The binder covered a largely helical face of the target, a PucR C-terminal helix-turn-helix domain-containing protein from a bioreactor metagenome. Nonpolar side chains from a helix near the end of the target sequence formed the middle of this face, with charged residues around them. The binder, an 89-residue minibinder, met this surface mainly through its third and fourth helices. Nothing here was measured in the laboratory: all structures and effects on binding are computational predictions.

Target sequence: MKNPEVLRELEGEFLGPLREYDAKNGTDLISTLRCYLENDASVQLLSSLTGVHRNTINYKIKQIRRILGRELTEEHKLKLLLAFYMQDLLK

Starting binder: SDEEEELEELLAEFDTQVKKVLKIVAKGGELSEEDEEKAAELAGVVEELSGDKEIAAEFVEILLQMPPEEGKKVAKKTKKELKKIKKAQ

Predicted structure:
Amino acid sequence: MKNPEVLRELEGEFLGPLREYDAKNGTDLISTLRCYLENDASVQLLSSLTGVHRNTINYKIKQIRRILGRELTEEHKLKLLLAFYMQDLLK
Amino acid sequence: SDEEEELEELLAEFDTQVKKVLKIVAKGGELSEEDEEKAAELAGVVEELSGDKEIAAEFVEILLQMPPEEGKKVAKKTKKELKKIKKAQ
């Protein structure tokens, strides 16, 4: 069975605010967050793989933190990563 | 230390159980009773590493539904995060 409570919590605390910001501003912060988490939460690794300069990635991560207003714990990072994978499977 | 050895043993068990579940996916078809037991064993290891039944259930569900090659990549990333979670406990 699906576990909708996990998705609901992450949507309310993390994904909803970022989705709203991206929609209003034409930005890609959710996509950036996903790539960041998939690459060990490493700006350097993400920069190497994408060719995007570290300064640009750092700026976007800083925006993500500002919008969320809170720290991402290691548990939150894993839950978000799994939520992204589950979303892929539901498409 | 004893704590570090216990963690490495649990992570090695994670690797072992992931391999078993990926074989189930590669085989295809409906899950046998034996297959469900292997999936439950993996969930148990993930729960012990994460302290969270929901993380364990979601991870196993994801692995059972994606191609083995992609599941292997997901398991590697998940293992890294589980190690961090366990060390913080």
């Amino acid at each position: 069975m699906k576990n909708p409570e996990v998705l609901r919590e992450l949507e309310g605390e993390f994904l909803g605010p970022l989705r709203e910001y991206d929609a209003k501003n034409g930005t890609d912060l959710i996509s950036t967050l996903r790539c960041y988490l998939e690459n060990d939460a490493s700006v350097q690794l993400l920069s190497s793989l994408t060719g995007v300069h570290r300064n640009t990635i750092n700026y976007k991560i800083k925006q993500i933190r500002r919008i969320l207003g809170r720290e991402l714990t290691e548990e939150h990072k894993l839950k978000l990563l799994l939520a992204f994978y589950m979303q892929d499977l539901l498409k | 230390s004893d704590e570090e050895e216990e963690l490495e043993e649990l992570l090695a068990e994670f690797d072992t159980q992931v391999k078993k579940v990926l074989k189930i996916v590669a085989k295809g078809g409906e899950l046998s009773e034996e297959d469900e037991e292997k999936a439950a064993e993996l969930a148990g290891v993930v729960e012990e590493l994460s302290g969270d039944k929901e993380i364990a259930a979601e991870f196993v569900e994801i692995l059972l539904q994606m191609p083995p090659e992609e599941g292997k990549k997901v398991a590697k990333k998940t293992k890294k995060e589980l190690k961090k979670i366990k060390k913080a406990q």

In the starting model, binder I55, F59 and I62 lay along a strip formed by target L78, L82, Y85, M86 and L89. Binder D52 made a salt bridge with target K79, and binder K80 made one with target D40. Each mutant carried a single binder substitution, chosen by a script, and was compared with the running best, which at first was the starting design.

## Mutant 1: E58->D

Shortening the acidic side chain in helix 3 with E58->D left the ranking about the same. The glutamate had rested against target L82, whereas the aspartate lay against target L10, and binder E54 and E61 lost touch with target V6 and M86, respectively. Either residue placed a carboxylate beside a leucine, which may be why neither had the advantage. The starting design remained the running best.

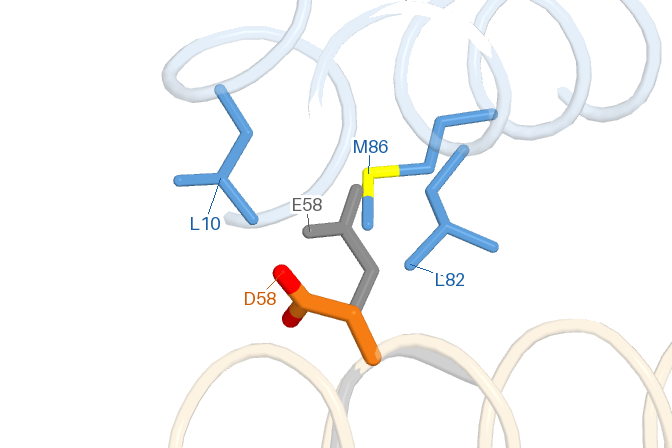
Binder E58->D near target L10, L82 and M86, with the old binder laid onto the new pose, the old side chain in gray, the new one in orange and target residues in blue. Each close-up shows one of several predicted models, with close polar atoms joined by dashes; the description keeps to bonds found in a majority of the models.

## Mutant 2: I85->V

The substitution I85->V, in helix 4, ranked better and was carried forward. Isoleucine had touched target E74, E75 and L78; valine kept E74 and L78 but no longer reached E75. A smaller nonpolar group may have fitted this acidic edge more comfortably. The contacts did not clearly explain the gain, however, since the model also lost the salt bridge from binder D52 to target K79.

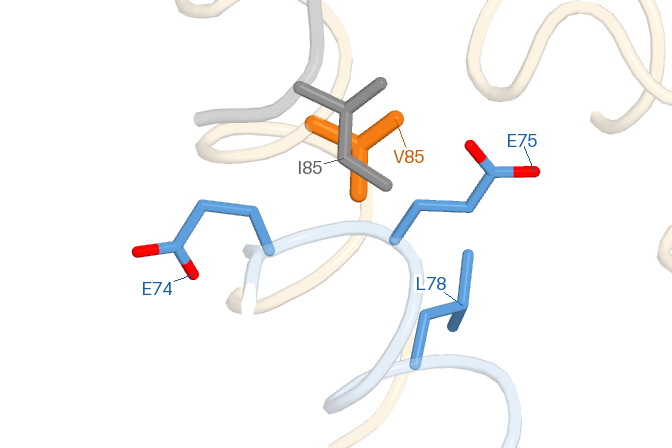
Binder I85->V beside target E74, E75 and L78.

## Mutant 3: E61->L

In helix 3, E61->L was expected to help, and this mutant became the running best. The glutamate had held no consistent contact in the previous running best, while leucine settled against target L7. Around it, binder E58 touched target L10, binder Q65 hydrogen-bonded to the backbone of target K2, and the binder D52 salt bridge returned. Replacing a charge with a nonpolar side chain probably let helix 3 engage the leucines near the target's N terminus.

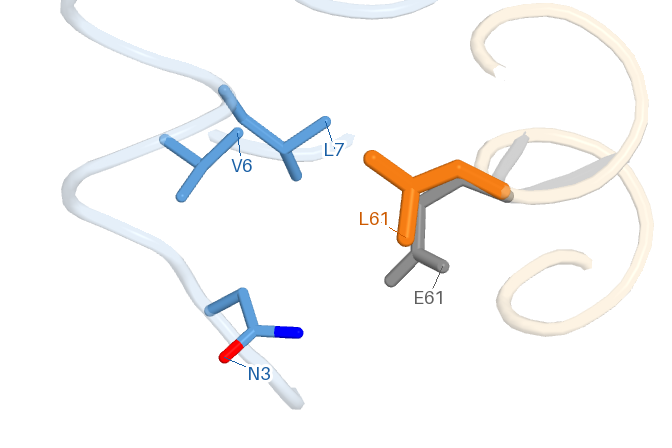
Binder E61->L with target N3, V6 and L7, the old binder laid onto the new pose.

## Mutant 4: M66->H

M66->H, in the loop after helix 3, ranked worse and was discarded. Methionine had lain across target Y85 and L89, but histidine retained only L89. A flexible, nonpolar chain seemed better suited to this end of the hydrophobic strip than a rigid, more polar ring.

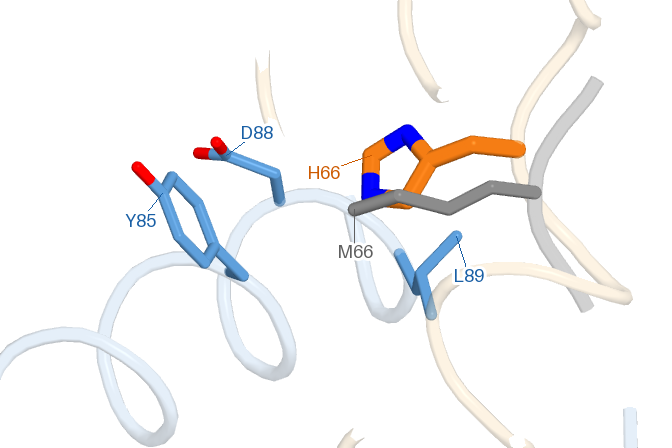
Binder M66->H near target Y85, D88 and L89.

## Mutant 5: K79->R

Exchanging one basic residue for another in helix 4, K79->R, made no appreciable difference to the ranking. Neither side chain engaged the target consistently, so a neutral result was unsurprising, although binder E58 did slip away from target L10. The lysine was kept.

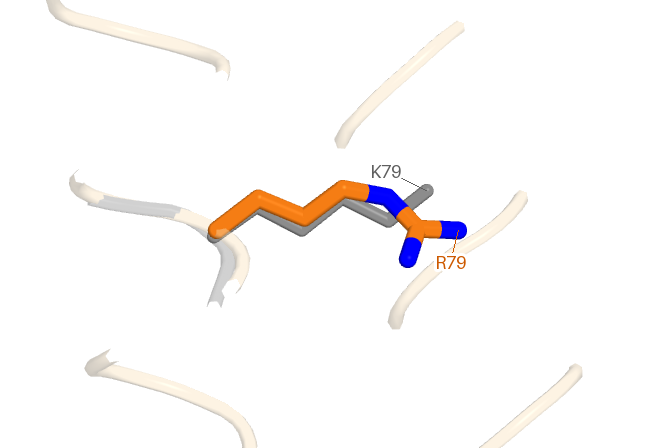
Binder K79->R, with no target residue close enough to be drawn.

## Mutant 6: D52->A

With D52->A, in the loop before helix 3, the design ranked far worse, and the substitution was rejected. Aspartate had formed a salt bridge with target K79 while sitting near the like charge of target E75; alanine only grazed E75. Binder E54 took up a salt bridge with that same lysine, but binder E58 and L61 came away from target L10 and L7. The aspartate may therefore have helped to position the whole helix, a role that an ion pair from another position did not replace.

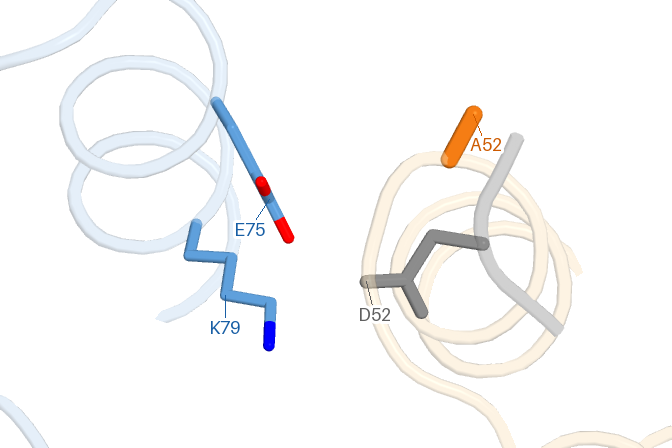
Binder D52->A with target E75 and K79.

## Mutant 7: V74->M

V74->M, in helix 4, was expected neither to help nor to hurt, and valine stayed. Both side chains rested on target Y85, and no other contact changed. The short branched residue apparently covered the tyrosine well enough, and the extra reach of methionine found no new partner.

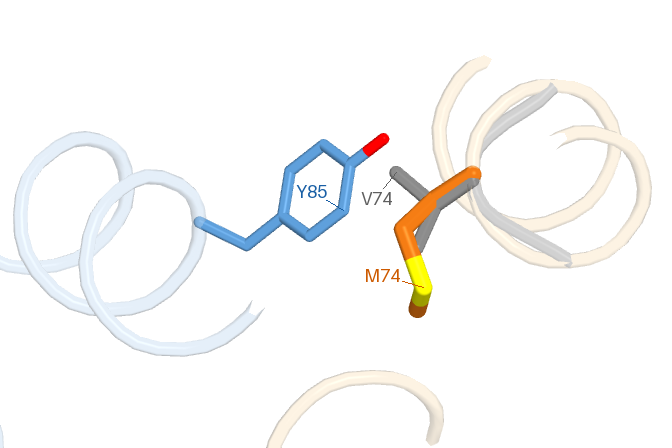
Binder V74->M against target Y85.

## Mutant 8: K77->Y

A worse ranking followed K77->Y in helix 4, so it was not adopted. Lysine had hydrogen-bonded to the backbone of target L37, formed a salt bridge with target D40, and lain against target E38 and L81. Tyrosine kept only the contact with E38. The binder D52 salt bridge and the contacts with target L7 and L10 also disappeared. This site appeared to suit a slender chain with a positive tip, which can cover a leucine while reaching both a carbonyl and a carboxylate.

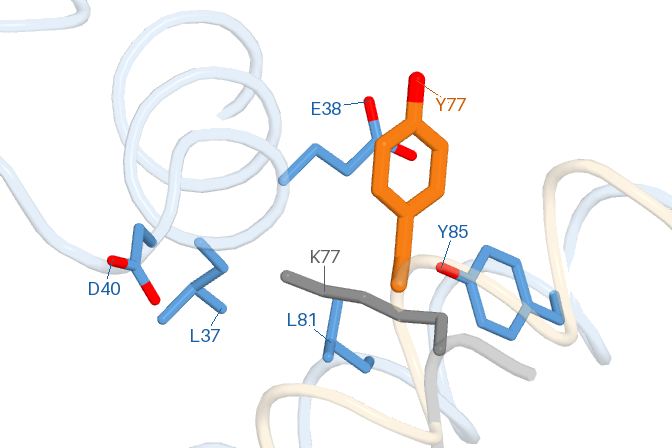
Binder K77->Y among target L37, E38, D40, L81 and Y85.

## Mutant 9: L61->T

L61->T was expected to hurt, and leucine was retained in helix 3. Where leucine had sat against target L7, threonine only brushed target M1, K2, L7 and M86. The backbone hydrogen bonds made by binder Q65 and K77 were lost, as was the binder D52 salt bridge. Taken with the earlier glutamate, this suggested that position 61 needed both nonpolar character and enough reach to meet target L7.

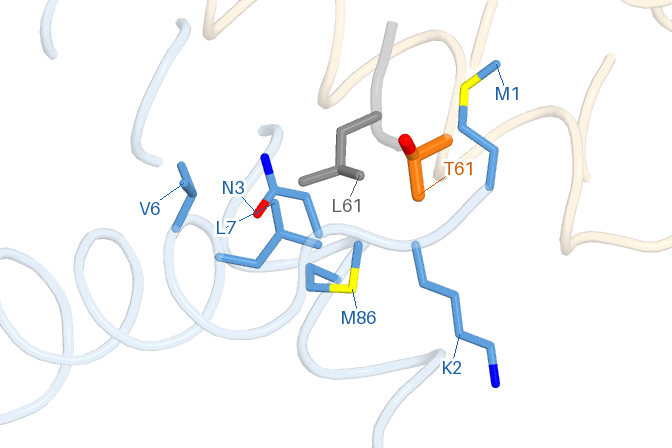
Binder L61->T with target M1, K2, N3, V6, L7 and M86.

## Mutant 10: E58->M

The helix 3 substitution E58->M ranked better and entered the running best. Glutamate had by then been touching target L10 and M86. Methionine nestled among target F14, K79, L82, A83 and M86, and binder E54 moved against target F14 and K79, though it also approached the like charge of target E13. The likely benefit was that a flexible, uncharged chain filled a mostly hydrophobic pocket, where glutamate or aspartate would pay a price for shedding water.

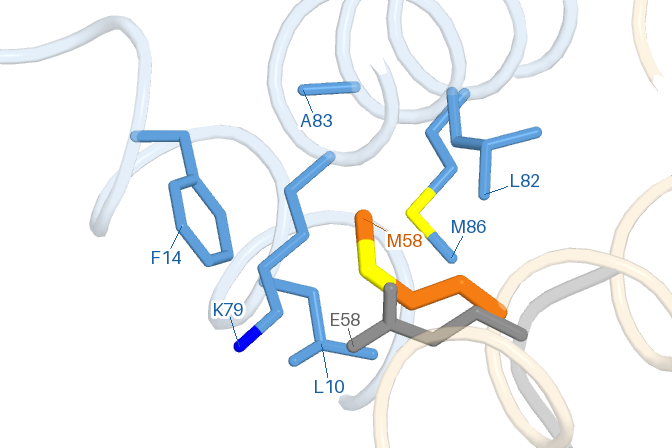
Binder E58->M among target L10, F14, K79, L82, A83 and M86.

## Mutant 11: M58->A

Trimming the same side chain with M58->A ranked worse, so methionine remained. Alanine touched only target L82, giving up target F14, K79, A83 and M86. Binder I55 gained a contact with target L82, while binder E54 no longer leaned on target K79. Because alanine is also uncharged, the comparison implied that methionine contributed by occupying the pocket, beyond simply removing an acid.

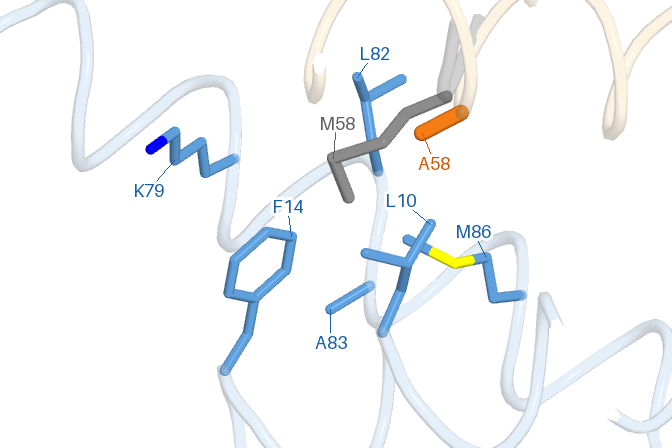
Binder M58->A with target L10, F14, K79, L82, A83 and M86.

## Mutant 12: I62->T

The ranking was essentially unchanged by I62->T, in helix 3, and the substitution was not kept. Isoleucine had been seated against target L82, Y85, M86 and L89, all of which threonine merely skimmed. Binder M58 gained target L10, which may have offered some compensation, but binder V85 lost target L78. The contacts did not readily explain such tolerance at a central position.

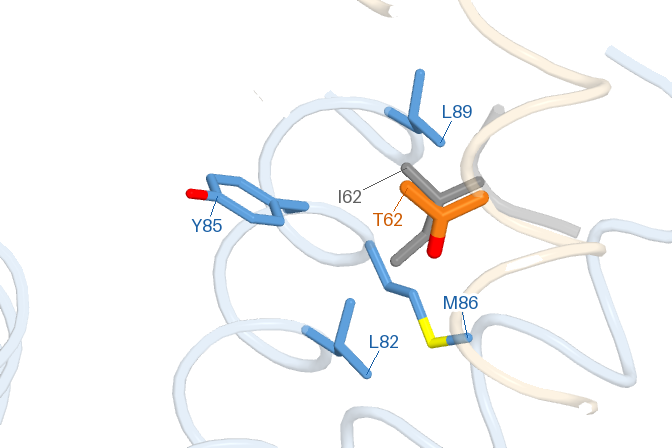
Binder I62->T facing target L82, Y85, M86 and L89.

## Mutant 13: K84->A

K84->A, late in helix 4, ranked about level with the running best, which stood unchanged. Lysine had lain beside target E74 without forming a salt bridge. Alanine scarcely reached that residue, but binder A88 came into contact with it. The positive charge thus seemed to contribute little at this edge.

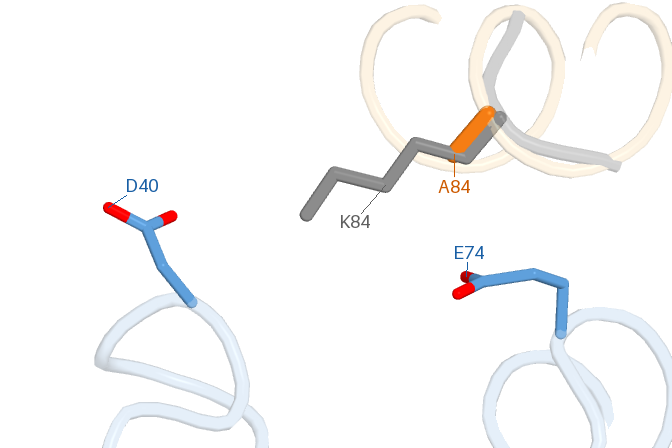
Binder K84->A near target D40 and E74.

## Mutant 14: I55->Y

Introducing an aromatic ring into helix 3 with I55->Y was expected to hurt, and isoleucine stayed. It had fitted against target L78 and K79, whereas tyrosine touched L78 and L82. Binder E54 lost target F14, although binder M58 gained target L10 and binder K77 gained target E38. The bulkier, hydroxyl-bearing ring may have shifted the start of the helix away from a fit that the compact aliphatic residue allowed.

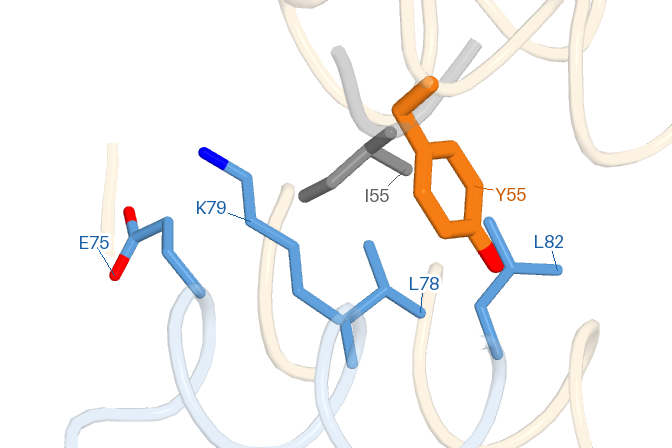
Binder I55->Y with target E75, L78, K79 and L82.

## Mutant 15: E30->K

The charge reversal E30->K, in a binder loop, had no clear effect on the ranking and was not carried forward. Glutamate had made only glancing contact with target K2, and lysine made no lasting contact at all. This position was probably too peripheral for its charge to matter.

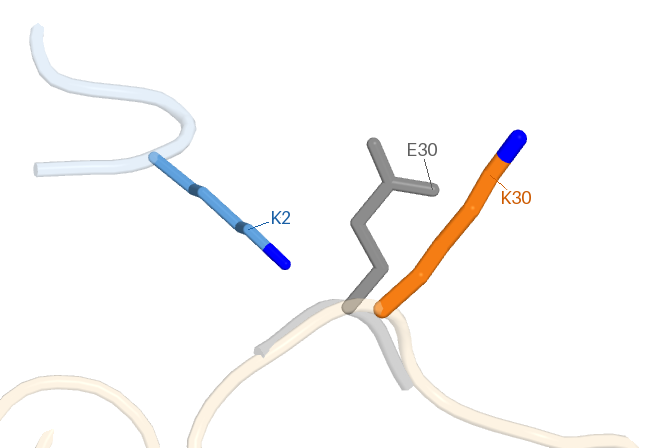
Binder E30->K near target K2.

## Mutant 16: K84->P

With K84->P in helix 4, the design ranked much as before, and lysine was retained. Proline lay against target E74 as lysine had, while binder F59 and E81 lost their contacts with target L82 and L78, respectively. Proline usually disturbs a helix, but it may have been tolerated this near the end of the chain. As with alanine, losing the charge had no evident cost.

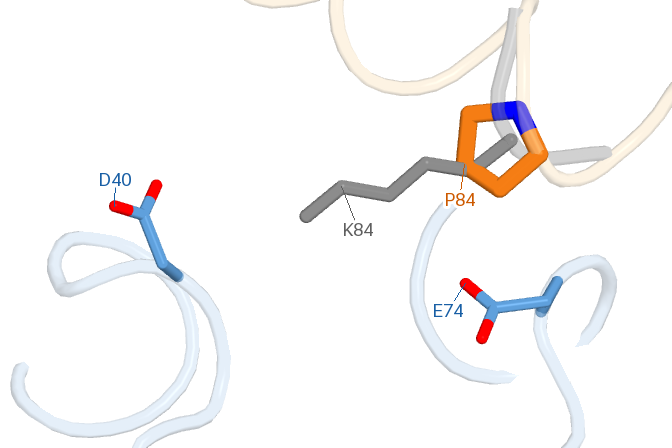
Binder K84->P near target D40 and E74.

## What the predictions favored

The best design overall combined I85->V, E61->L and E58->M. It ranked far better than the starting design, and its interface was predicted with confidence.

Final binder: SDEEEELEELLAEFDTQVKKVLKIVAKGGELSEEDEEKAAELAGVVEELSGDKEIAAMFVLILLQMPPEEGKKVAKKTKKELKKVKKAQ

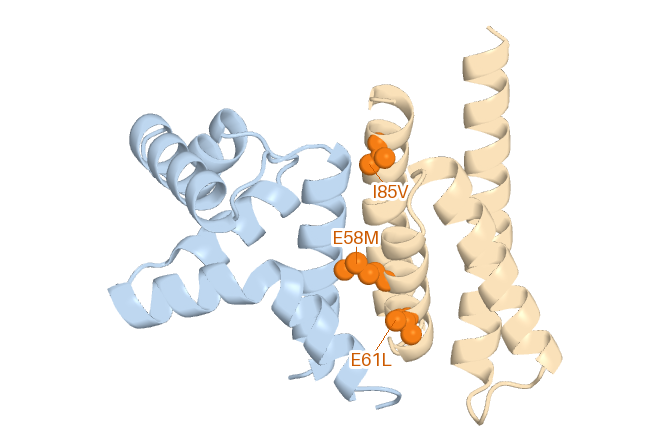
The final complex, with the target in pale blue, the binder in pale orange and the side chains that differ from the start as orange spheres.

The predictions favored nonpolar side chains of suitable size along the target's hydrophobic strip: a compact isoleucine at binder position 55 against target L78, a long methionine at 58 in the pocket between target F14, L82 and M86, and another methionine at 66 over target Y85 and L89. Leucine was preferred at binder 61, although its contact with target L7 did not persist in the final model. Valine was favored over isoleucine at binder 85, for less certain reasons.

Around the strip, the predictions favored an aspartate at binder 52 to meet target K79, whose removal was the most damaging substitution, and a lysine at binder 77 to reach target D40 and the backbone of target L37. Binder positions 30, 62, 74, 79 and 84 tolerated the replacements tried, without gaining from them. The residues to avoid at the other binder positions were alanine at 52, an acid or alanine at 58, glutamate or threonine at 61, and the rings tested at 55, 66 and 77.